Side-chain swaps in an antibody Fv against a DUF427 domain-containing protein

A tryptophan, set in a loop between a proline and a lysine, is the landmark of this site on the DUF427 domain-containing protein. Nearby lie a glutamate-bearing loop and several other aromatic residues.

Target sequence: MGNKNSRPSAKSGGASMKSASWNGATLASSDKTEVVEGNQYFPPESLKREYLEASTTTSTCPWKGQAHYYNLKVDGKVNKDAAFYYPQPKDAAKQIKDHVAFWKGVTVK

Starting antibody Fv: VH: QVQLQESGAGLVKPSETLSLTCGVAGGSISGYSWSWIRQPPGKGLEWIGEIFPGGSTNYNPSLKSRVTISVDTSKSQFSLKLSSVTAADTAVYYCARTYYSHMWPGGFDYWGQGTLVTVSS VL: DIQMTQSPSILSASVGDRVTITCRASQSLTNVVAWYQQKPGKAPTLVIYDSSTLQSGVPSRFSGTESGTEFTLTISSLQPDDFATYYCQQSGSYPFTFGQGTKLEIK

The predicted pose of the binder on its target:
């Protein structure tokens, strides 16, 4: 989320507890995130899946591979394609396989 | 804070190879993509190419046969070589971090100060 | 290659004005346009990415919009520090390309 990166690449594991929130709900919380290009990637076991809805949207990164998306649904509000992950990442991004990052107004702190 | 700084010869003879190095401080070189961009004096910006994590590259087709970008992670540096230069290659050369957002490359979020390279006999 | 055409090439304005710079792409783009500010003798600095997201540390008077092939950068109340050349840039297709620039100068 966002374009700032004050830490080393995802080579090291997450150093502190991170949480993602939107519309009053915590979407994920973990101390084992991977940081790639300034995005916090949450392990799949840390997700609150009751807030996630599968999306058919995909996109392709030239070095990470194909991204797949979730919509967020919280209290009847929908944030389309606001979560993304790489189920079959290219070699240089293997560490974020199935980890989920957030954008579109999701707060990660 | 990530800081980038270009270095290399400011004067290159026609037909020779332009060679620049970008030092990366205050952050990791690994896990990011890195670009070279140039600006002829008084003119706009042209993307030259980038190097991805893992070492693969992508070059502007207009320059592709003459461009080599490489990275040395142990020195926290990446470099540009542009072969067979002419006066048209005179420009300020910038190194930059290519920021990839979730969907697409988001742009260039950190830039070096730029270094003028003049191609002259 | 995707052409990015900026207008106007030169924009004269006064402190306090609302100004808009337009960039038109040769094909439709979504969420892949960035805007840069460049002062004489300096490197460009990122202002807007993903077409409408403000870079950290950039004043809130800057904003960006997109619609199909048209992208705008707006400064809601022009300040002295805002006089510079502005470039749009697309990253939706290789090679990445820039607009030719808009020089924003004091009227």
């Amino acid at each position: 989320m966002g374009n700032k990166n004050s830490r080393p690449s995802a080579k090291s594991g997450g150093a502190s507890m991170k949480s993602a929130s939107w519309n009053g709900a915590t979407l994920a919380s973990s101390d084992k995130t991977e940081v790639v290009e300034g995005n916090q990637y949450f392990p799949p076991e840390s997700l609150k899946r009751e807030y996630l809805e599968a999306s058919t949207t995909t996109s392709t990164c030239p070095w990470k591979g194909q991204a797949h998306y979730y919509n967020l649904k919280v209290d009847g509000k929908v944030n389309k394609d606001a979560a993304f992950y790489y189920p079959q990442p290219k070699d240089a991004a293997k560490q974020i396989k199935d980890h989920v990052a957030f954008w579109k107004g999701v707060t990660v702190k | 804070q990530v800081q980038l700084q270009e270095s290399g010869a400011g004067l290159v003879k026609p037909s020779e190879t332009l060679s620049l190095t970008c030092g990366v401080a205050g952050g990791s070189i690994s896990g990011y993509s890195w670009s070279w961009i140039r600006q002829p004096p008084g003119k706009g910006l042209e993307w030259i190419g980038e190097i991805f994590p893992g070492g693969s590259t992508n070059y502007n087709p207009s320059l592709k046969s003459r461009v080599t970008i490489s990275v040395d992670t142990s020195k926290s540096q990446f470099s540009l070589k542009l072969s067979s230069v002419t006066a048209a290659d005179t420009a300020v050369y910038y190194c930059a971090r290519t920021y990839y957002s979730h969907m697409w490359p988001g742009g260039f979020d950190y830039w070096g100060q730029g270094t003028l390279v003049t191609v002259s006999s | 290659d995707i052409q990015m055409t900026q207008s106007p090439s030169i924009l004269s304005a006064s402190v306090g004005d609302r100004v808009t710079i337009t960039c038109r792409a040769s094909q439709s783009l979504t969420n892949v346009v960035a805007w840069y500010q460049q002062k004489p003798g300096k490197a460009p600095t990122l202002v807007i990415y993903d077409s409408s997201t403000l870079q950290s540390g950039v004043p809130s008077r800057f904003s960006g919009t997109e619609s199909g092939t048209e992208f705008t950068l707006t400064i809601s109340s022009l300040q002295p520090d805002d006089f510079a050349t502005y470039y749009c840039q697309q990253s939706g297709s290789y090679p990445f390309t820039f607009g030719q620039g808009t020089k924003l100068e004091i009227k």

Every structure, and every gain, loss or lack of change described here, is a computational estimate rather than a measurement. Numbering runs sequentially along each chain, not by an antibody convention, and binder residues are marked heavy or light.

The first mutant is heavy S33Q+H102W. Heavy Ser33, in CDR-H1, grazes target Glu37 and Trp63, while heavy His102, in CDR-H3, rests against target Tyr69, Phe84 and Trp103 and hydrogen-bonds through its backbone to Tyr86. The mutant is a far poorer predicted binder than the start. It cannot be placed reliably on the target. Added bulk may be responsible, but the two swaps cannot be judged separately.

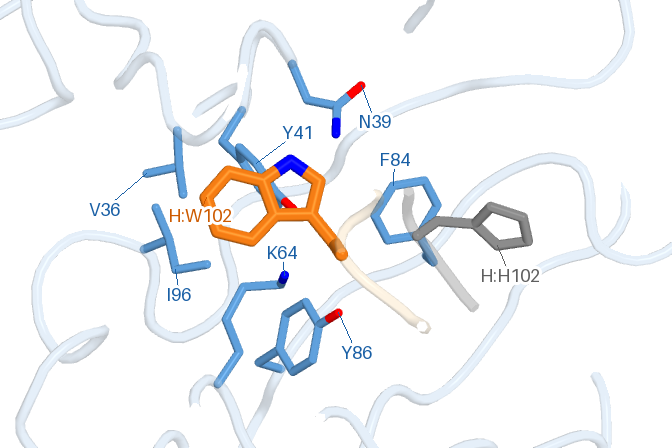
Heavy H102W is overlaid on the earlier pose near target Phe84 and Tyr86, with the old side chain gray, the new one orange and target residues blue. These views use one predicted model apiece and draw its polar contacts as dashes; the text goes by what most predictions agree on, which may be fewer bonds.

Heavy D109Q removes a charge from a CDR-H3 position with no lasting target contact. Predicted affinity is essentially unchanged, and the starting design is kept. The glutamine also stays clear of the target, which probably explains the indifference.

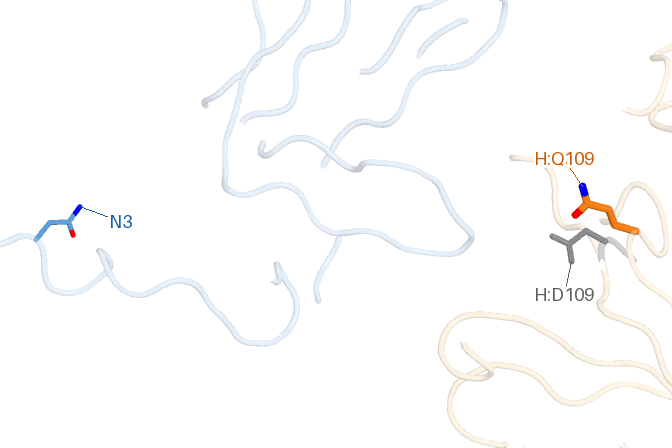
Heavy D109Q is shown with target Asn3.

Heavy T98V + light S56G alters CDR-H3 and CDR-L2 at positions that do not consistently touch the target. This mutant scores far below the start and has no dependable binding pose. The contacts do not explain the loss.

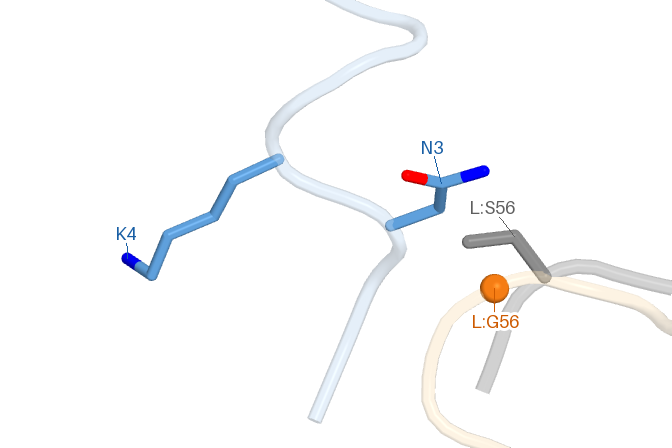
Light S56G is shown with target Asn3 and Lys4.

Heavy P53V replaces a CDR-H2 proline that lies against target Trp63. Predicted affinity is much lower, and the placement of the Fv becomes uncertain. Valine is similarly nonpolar, so the proline's ring shape or its restraint on the backbone may be what matters.

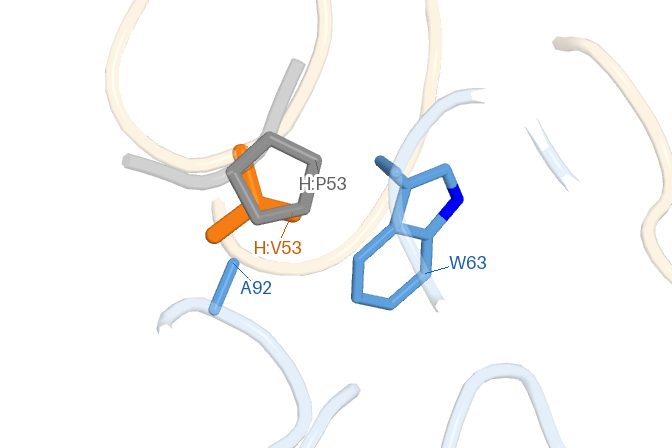
Heavy P53V appears beside target Trp63 and Ala92.

Heavy M103I changes a CDR-H3 methionine that only brushes target Ser59, Thr60 and Tyr69. The result is a poorer predicted binder than the start, with no trustworthy pose from which to read contacts. Isoleucine branches close to the backbone and may fit this spot awkwardly.

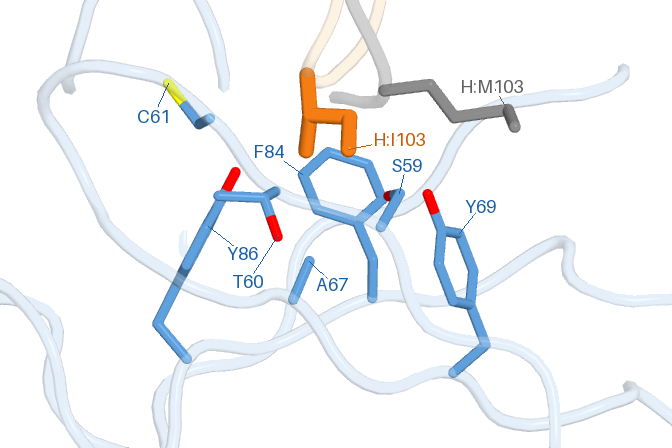
Heavy M103I is drawn among target Ser59, Thr60, Tyr69 and Phe84.

Heavy M103P puts proline in place of the same loosely engaged methionine. It scores above the start and becomes the best design so far. The pose shifts, and the proline settles against target strand residues Ala67, Tyr69 and Phe84, while heavy His102 gives up its contact with Tyr69. A compact, rigid ring plausibly suits this largely nonpolar patch better than methionine or isoleucine does.

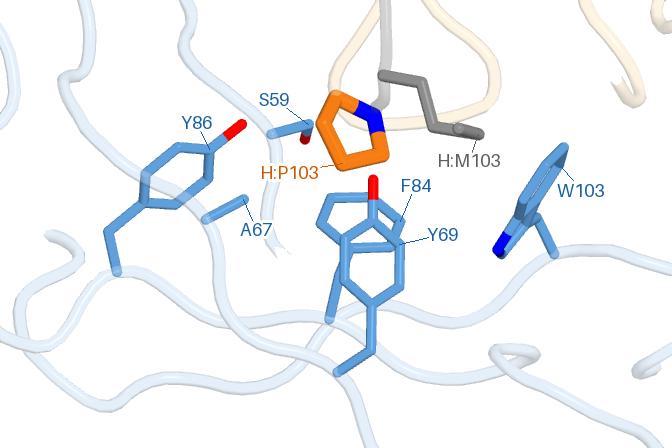
Heavy M103P is shown with target Ala67, Tyr69 and Phe84.

On that background comes heavy G31M+F52H. Heavy Gly31, in CDR-H1, shares a backbone-to-backbone hydrogen bond with target Glu37, and heavy Phe52, in CDR-H2, leans on target Pro62 and Trp63. Predicted affinity is higher, and both swaps are carried forward. The Fv moves again, with the methionine keeping the backbone bond and reaching Trp63, and the histidine retaining the phenylalanine's partners. Extra packing on the tryptophan may help, although neither swap is tested alone.

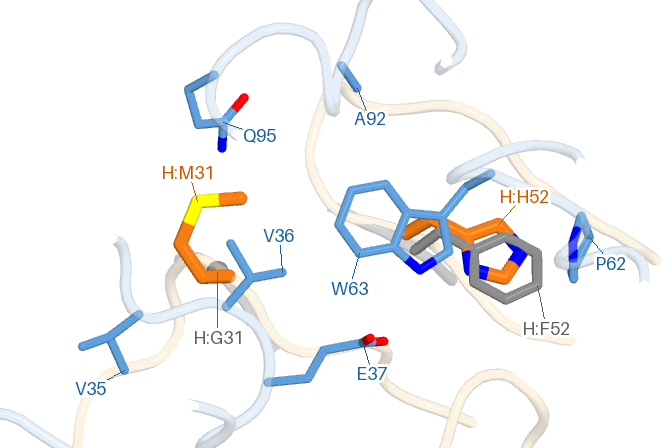
Heavy G31M+F52H is shown with target Val36, Glu37, Pro62 and Trp63.

The next mutant is heavy G54D+Y100R+P103D. Heavy Gly54, in CDR-H2, skims target Ala92. In CDR-H3, heavy Tyr100 lies against target Glu37 and bonds through its backbone to Asn39, while heavy Pro103 now rests on target Tyr69 and Phe84. The combination is a far better predicted binder and becomes the best design so far.

Heavy Asp54 meets target Trp63. Heavy Arg100 preserves the tyrosine's contacts and adds a salt bridge to target Glu37, despite the nearby positive charge of target Lys64. Heavy Asp103 nestles among target Ser59, Cys61, Ala67 and Tyr86, hydrogen-bonding to Ser59, Tyr86 and the backbone of Thr60 and Cys61. Hydroxyls and backbone amides are natural partners for a carboxylate, so this network and the salt bridge are likely sources of the shared gain.

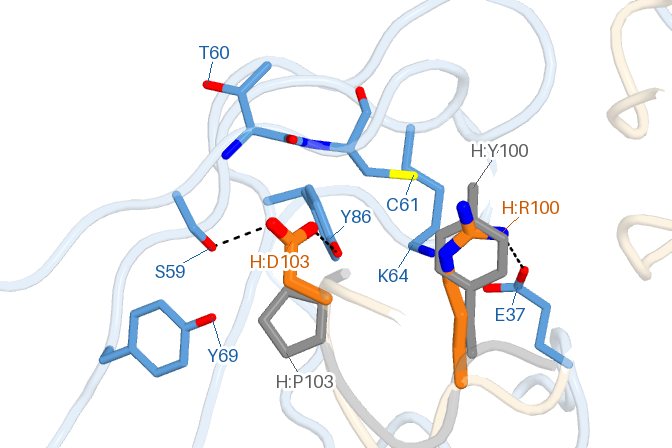
Heavy P103D+Y100R is drawn with target Glu37, Ser59, Thr60, Cys61, Lys64 and Tyr86.

Heavy M31G+R100Y restores two starting residues. Heavy Met31 now touches target Val36 and keeps its backbone bond to Glu37, the salt-bridge partner of heavy Arg100. The mutant scores far below the best design so far. The glycine hardly reaches Glu37, and the tyrosine contacts it without pairing charges. Heavy Trp104 gains contact with target Pro62, but heavy Tyr32 and Asp103 lose their bonds to the target backbone at Gly38 and Thr60, respectively. The damage thus seems to spread beyond the swapped positions.

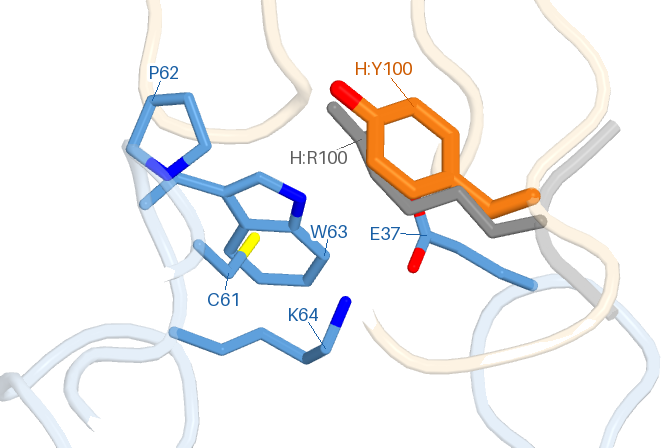
Heavy R100Y appears with target Glu37, Trp63 and Lys64.

Heavy R100H changes only the arginine paired with target Glu37. Predicted affinity is lower. Histidine still touches Glu37 and keeps the backbone bond to target Asn39, but a hydrogen bond replaces the salt bridge. Heavy Asp103 also loses its packing against target Ser59 and its bonds to the Thr60 and Cys61 backbone. This suggests that the long, charged arginine both complements the glutamate and helps seat CDR-H3.

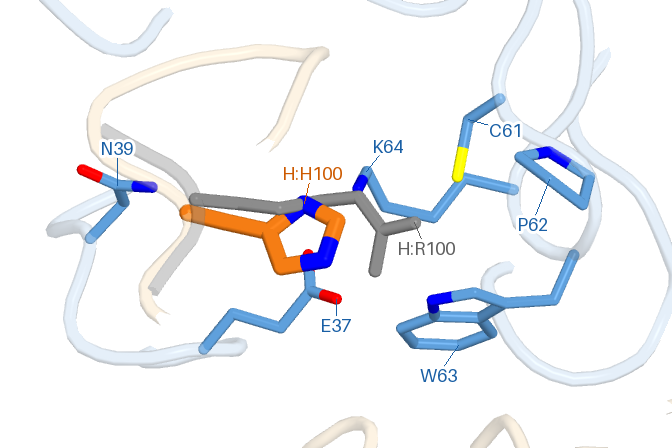
Heavy R100H is shown with target Glu37, Asn39 and Lys64.

Heavy P53S+R100L + light N31G replaces the proline on target Trp63, the arginine at target Glu37 and a CDR-L1 asparagine that meets target Trp103. This is a much poorer predicted binder, and no reliable arrangement emerges. The loss agrees with the earlier single swaps at heavy positions 53 and 100, but cannot be divided among the three changes.

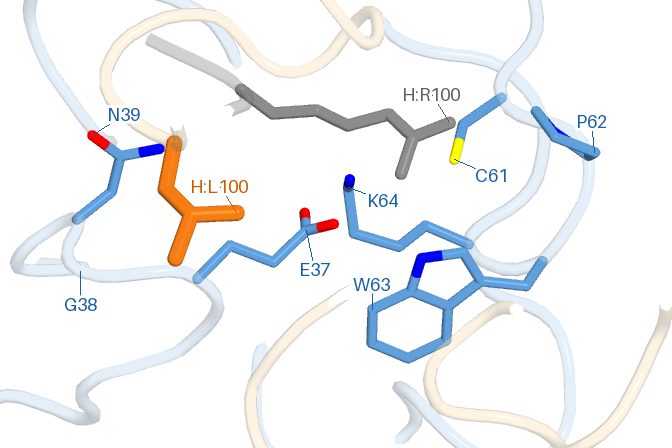
Heavy R100L is overlaid on the earlier pose near target Glu37, Asn39 and Lys64.

Heavy D54G+D103K exchanges two aspartates, the first lying on target Trp63 and the second bonded to target Ser59, Thr60, Cys61 and Tyr86. It scores below the best design so far. The glycine makes only faint contact with target Ala92, and the lysine merely rests on Ser59, although heavy Trp104 picks up target Cys61 and Pro62. Lysine's inability to accept the aspartate's hydrogen bonds probably contributes, as may the lost tryptophan contact.

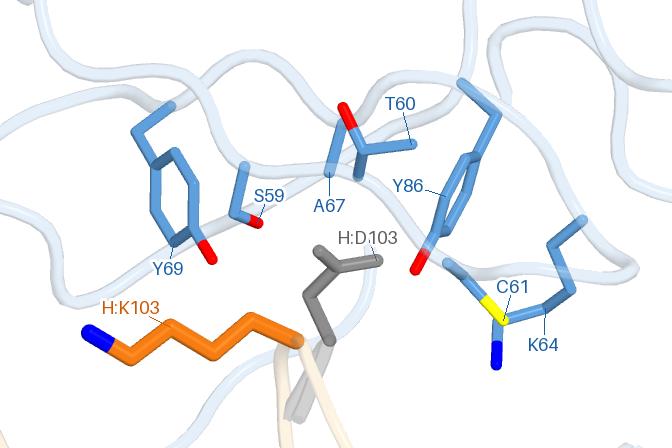
Heavy D103K is drawn among target Ser59, Thr60, Cys61 and Tyr86.

Heavy M31G+H52Y+R100Y alters the methionine beside target Val36, the histidine on target Pro62 and Trp63, and the arginine at target Glu37. Predicted affinity is far lower. Heavy Tyr52 keeps the histidine's contacts, but the Val36 contact and the salt bridge disappear. Heavy Ser33 gains a hydrogen bond to Glu37, while heavy Tyr32 and Asp103 again lose bonds to the target backbone. The resemblance to heavy M31G+R100Y suggests that those two swaps suffice to explain the drop.

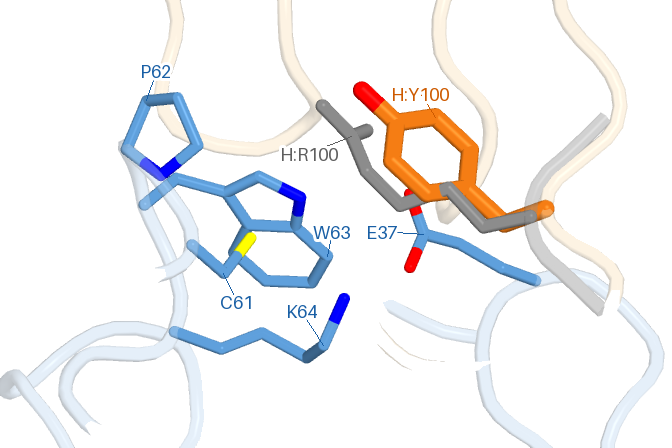
Heavy R100Y is shown near target Glu37, Pro62 and Trp63.

In heavy H102W + light Y94D, the outgoing histidine touches target Phe84 and Trp103, and the outgoing CDR-L3 tyrosine touches target Pro62. The pair makes a poorer predicted binder. The new tryptophan keeps both aromatic partners and adds target Tyr69, but light Asp94 has no stable contact, and heavy Asp103 loses its bond to the target Cys61 backbone. Either uncovering the proline or disturbing CDR-H3 could outweigh the added packing.

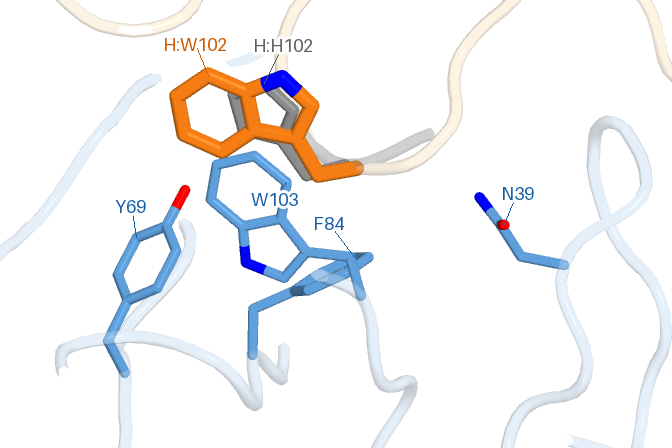
Heavy H102W appears with target Tyr69, Phe84 and Trp103.

Another mutant combines heavy Y32E+R100F + light Y94W. Heavy Tyr32, in CDR-H1, lies against target Glu37 and bonds to the Gly38 backbone, heavy Arg100 pairs with Glu37, and light Tyr94 covers target Pro62. It scores far below the best design so far. Light Trp94 still meets Pro62, but heavy Glu32 scarcely engages the target, and heavy Phe100 offers packing and backbone bonds without a salt bridge. Elsewhere, heavy Ser33, Tyr99 and Asp103 find new contacts, while heavy His52 leaves Pro62 and Asp103 loses its bond to target Thr60. Adding a negative charge near Glu37 while removing a positive one is a likely cause.

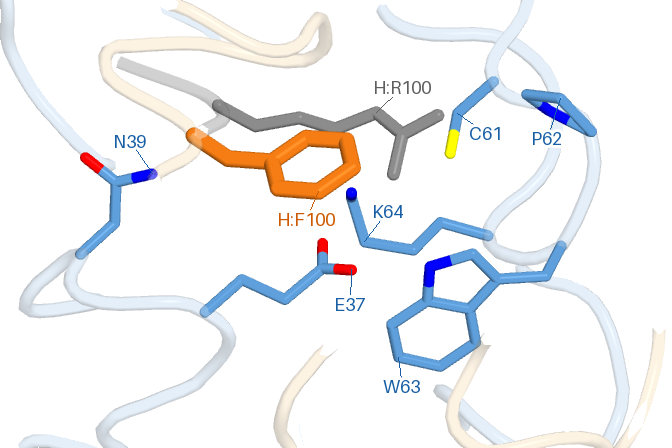
Heavy R100F is shown with target Glu37, Asn39 and Lys64.

The best design overall carries heavy G31M+F52H+G54D+Y100R+M103D with an unchanged light chain. It is a far better predicted binder than the start, and its interface is modelled with confidence.

Final sequence: VH: QVQLQESGAGLVKPSETLSLTCGVAGGSISMYSWSWIRQPPGKGLEWIGEIHPDGSTNYNPSLKSRVTISVDTSKSQFSLKLSSVTAADTAVYYCARTYRSHDWPGGFDYWGQGTLVTVSS VL: DIQMTQSPSILSASVGDRVTITCRASQSLTNVVAWYQQKPGKAPTLVIYDSSTLQSGVPSRFSGTESGTEFTLTISSLQPDDFATYYCQQSGSYPFTFGQGTKLEIK

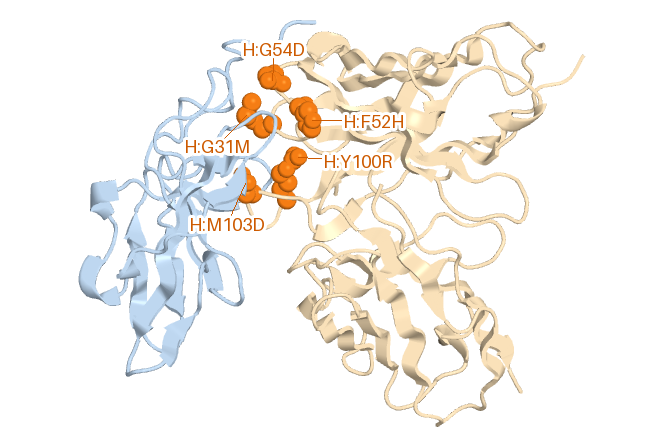
The final complex has the target in pale blue, the binder in pale orange and the side chains that differ from the start as orange spheres.

The predictions favor two polar anchors in CDR-H3. One is arginine at heavy 100, paired with target Glu37 and supported by a single-swap comparison. The other is aspartate at heavy 103, accepting hydrogen bonds from target Ser59, Tyr86 and the Thr60 and Cys61 backbone, although its support comes only from combined swaps. Around target Pro62 and Trp63, the favored design places rings, most clearly heavy Pro53 but also heavy His52 and light Tyr94, with heavy Asp54 alongside. Heavy Met31 and Tyr32 hold the target's Val36 to Gly38 stretch, and heavy His102 and light Asn31 meet target Trp103.

The same predictions argue against replacing heavy Pro53 or Arg100. Less directly, they disfavor lysine at heavy 103 and acidic residues at heavy 32 or light 94, and they show no benefit from mutants that enlarge heavy 102. Even positions without target contacts are not automatically safe to change.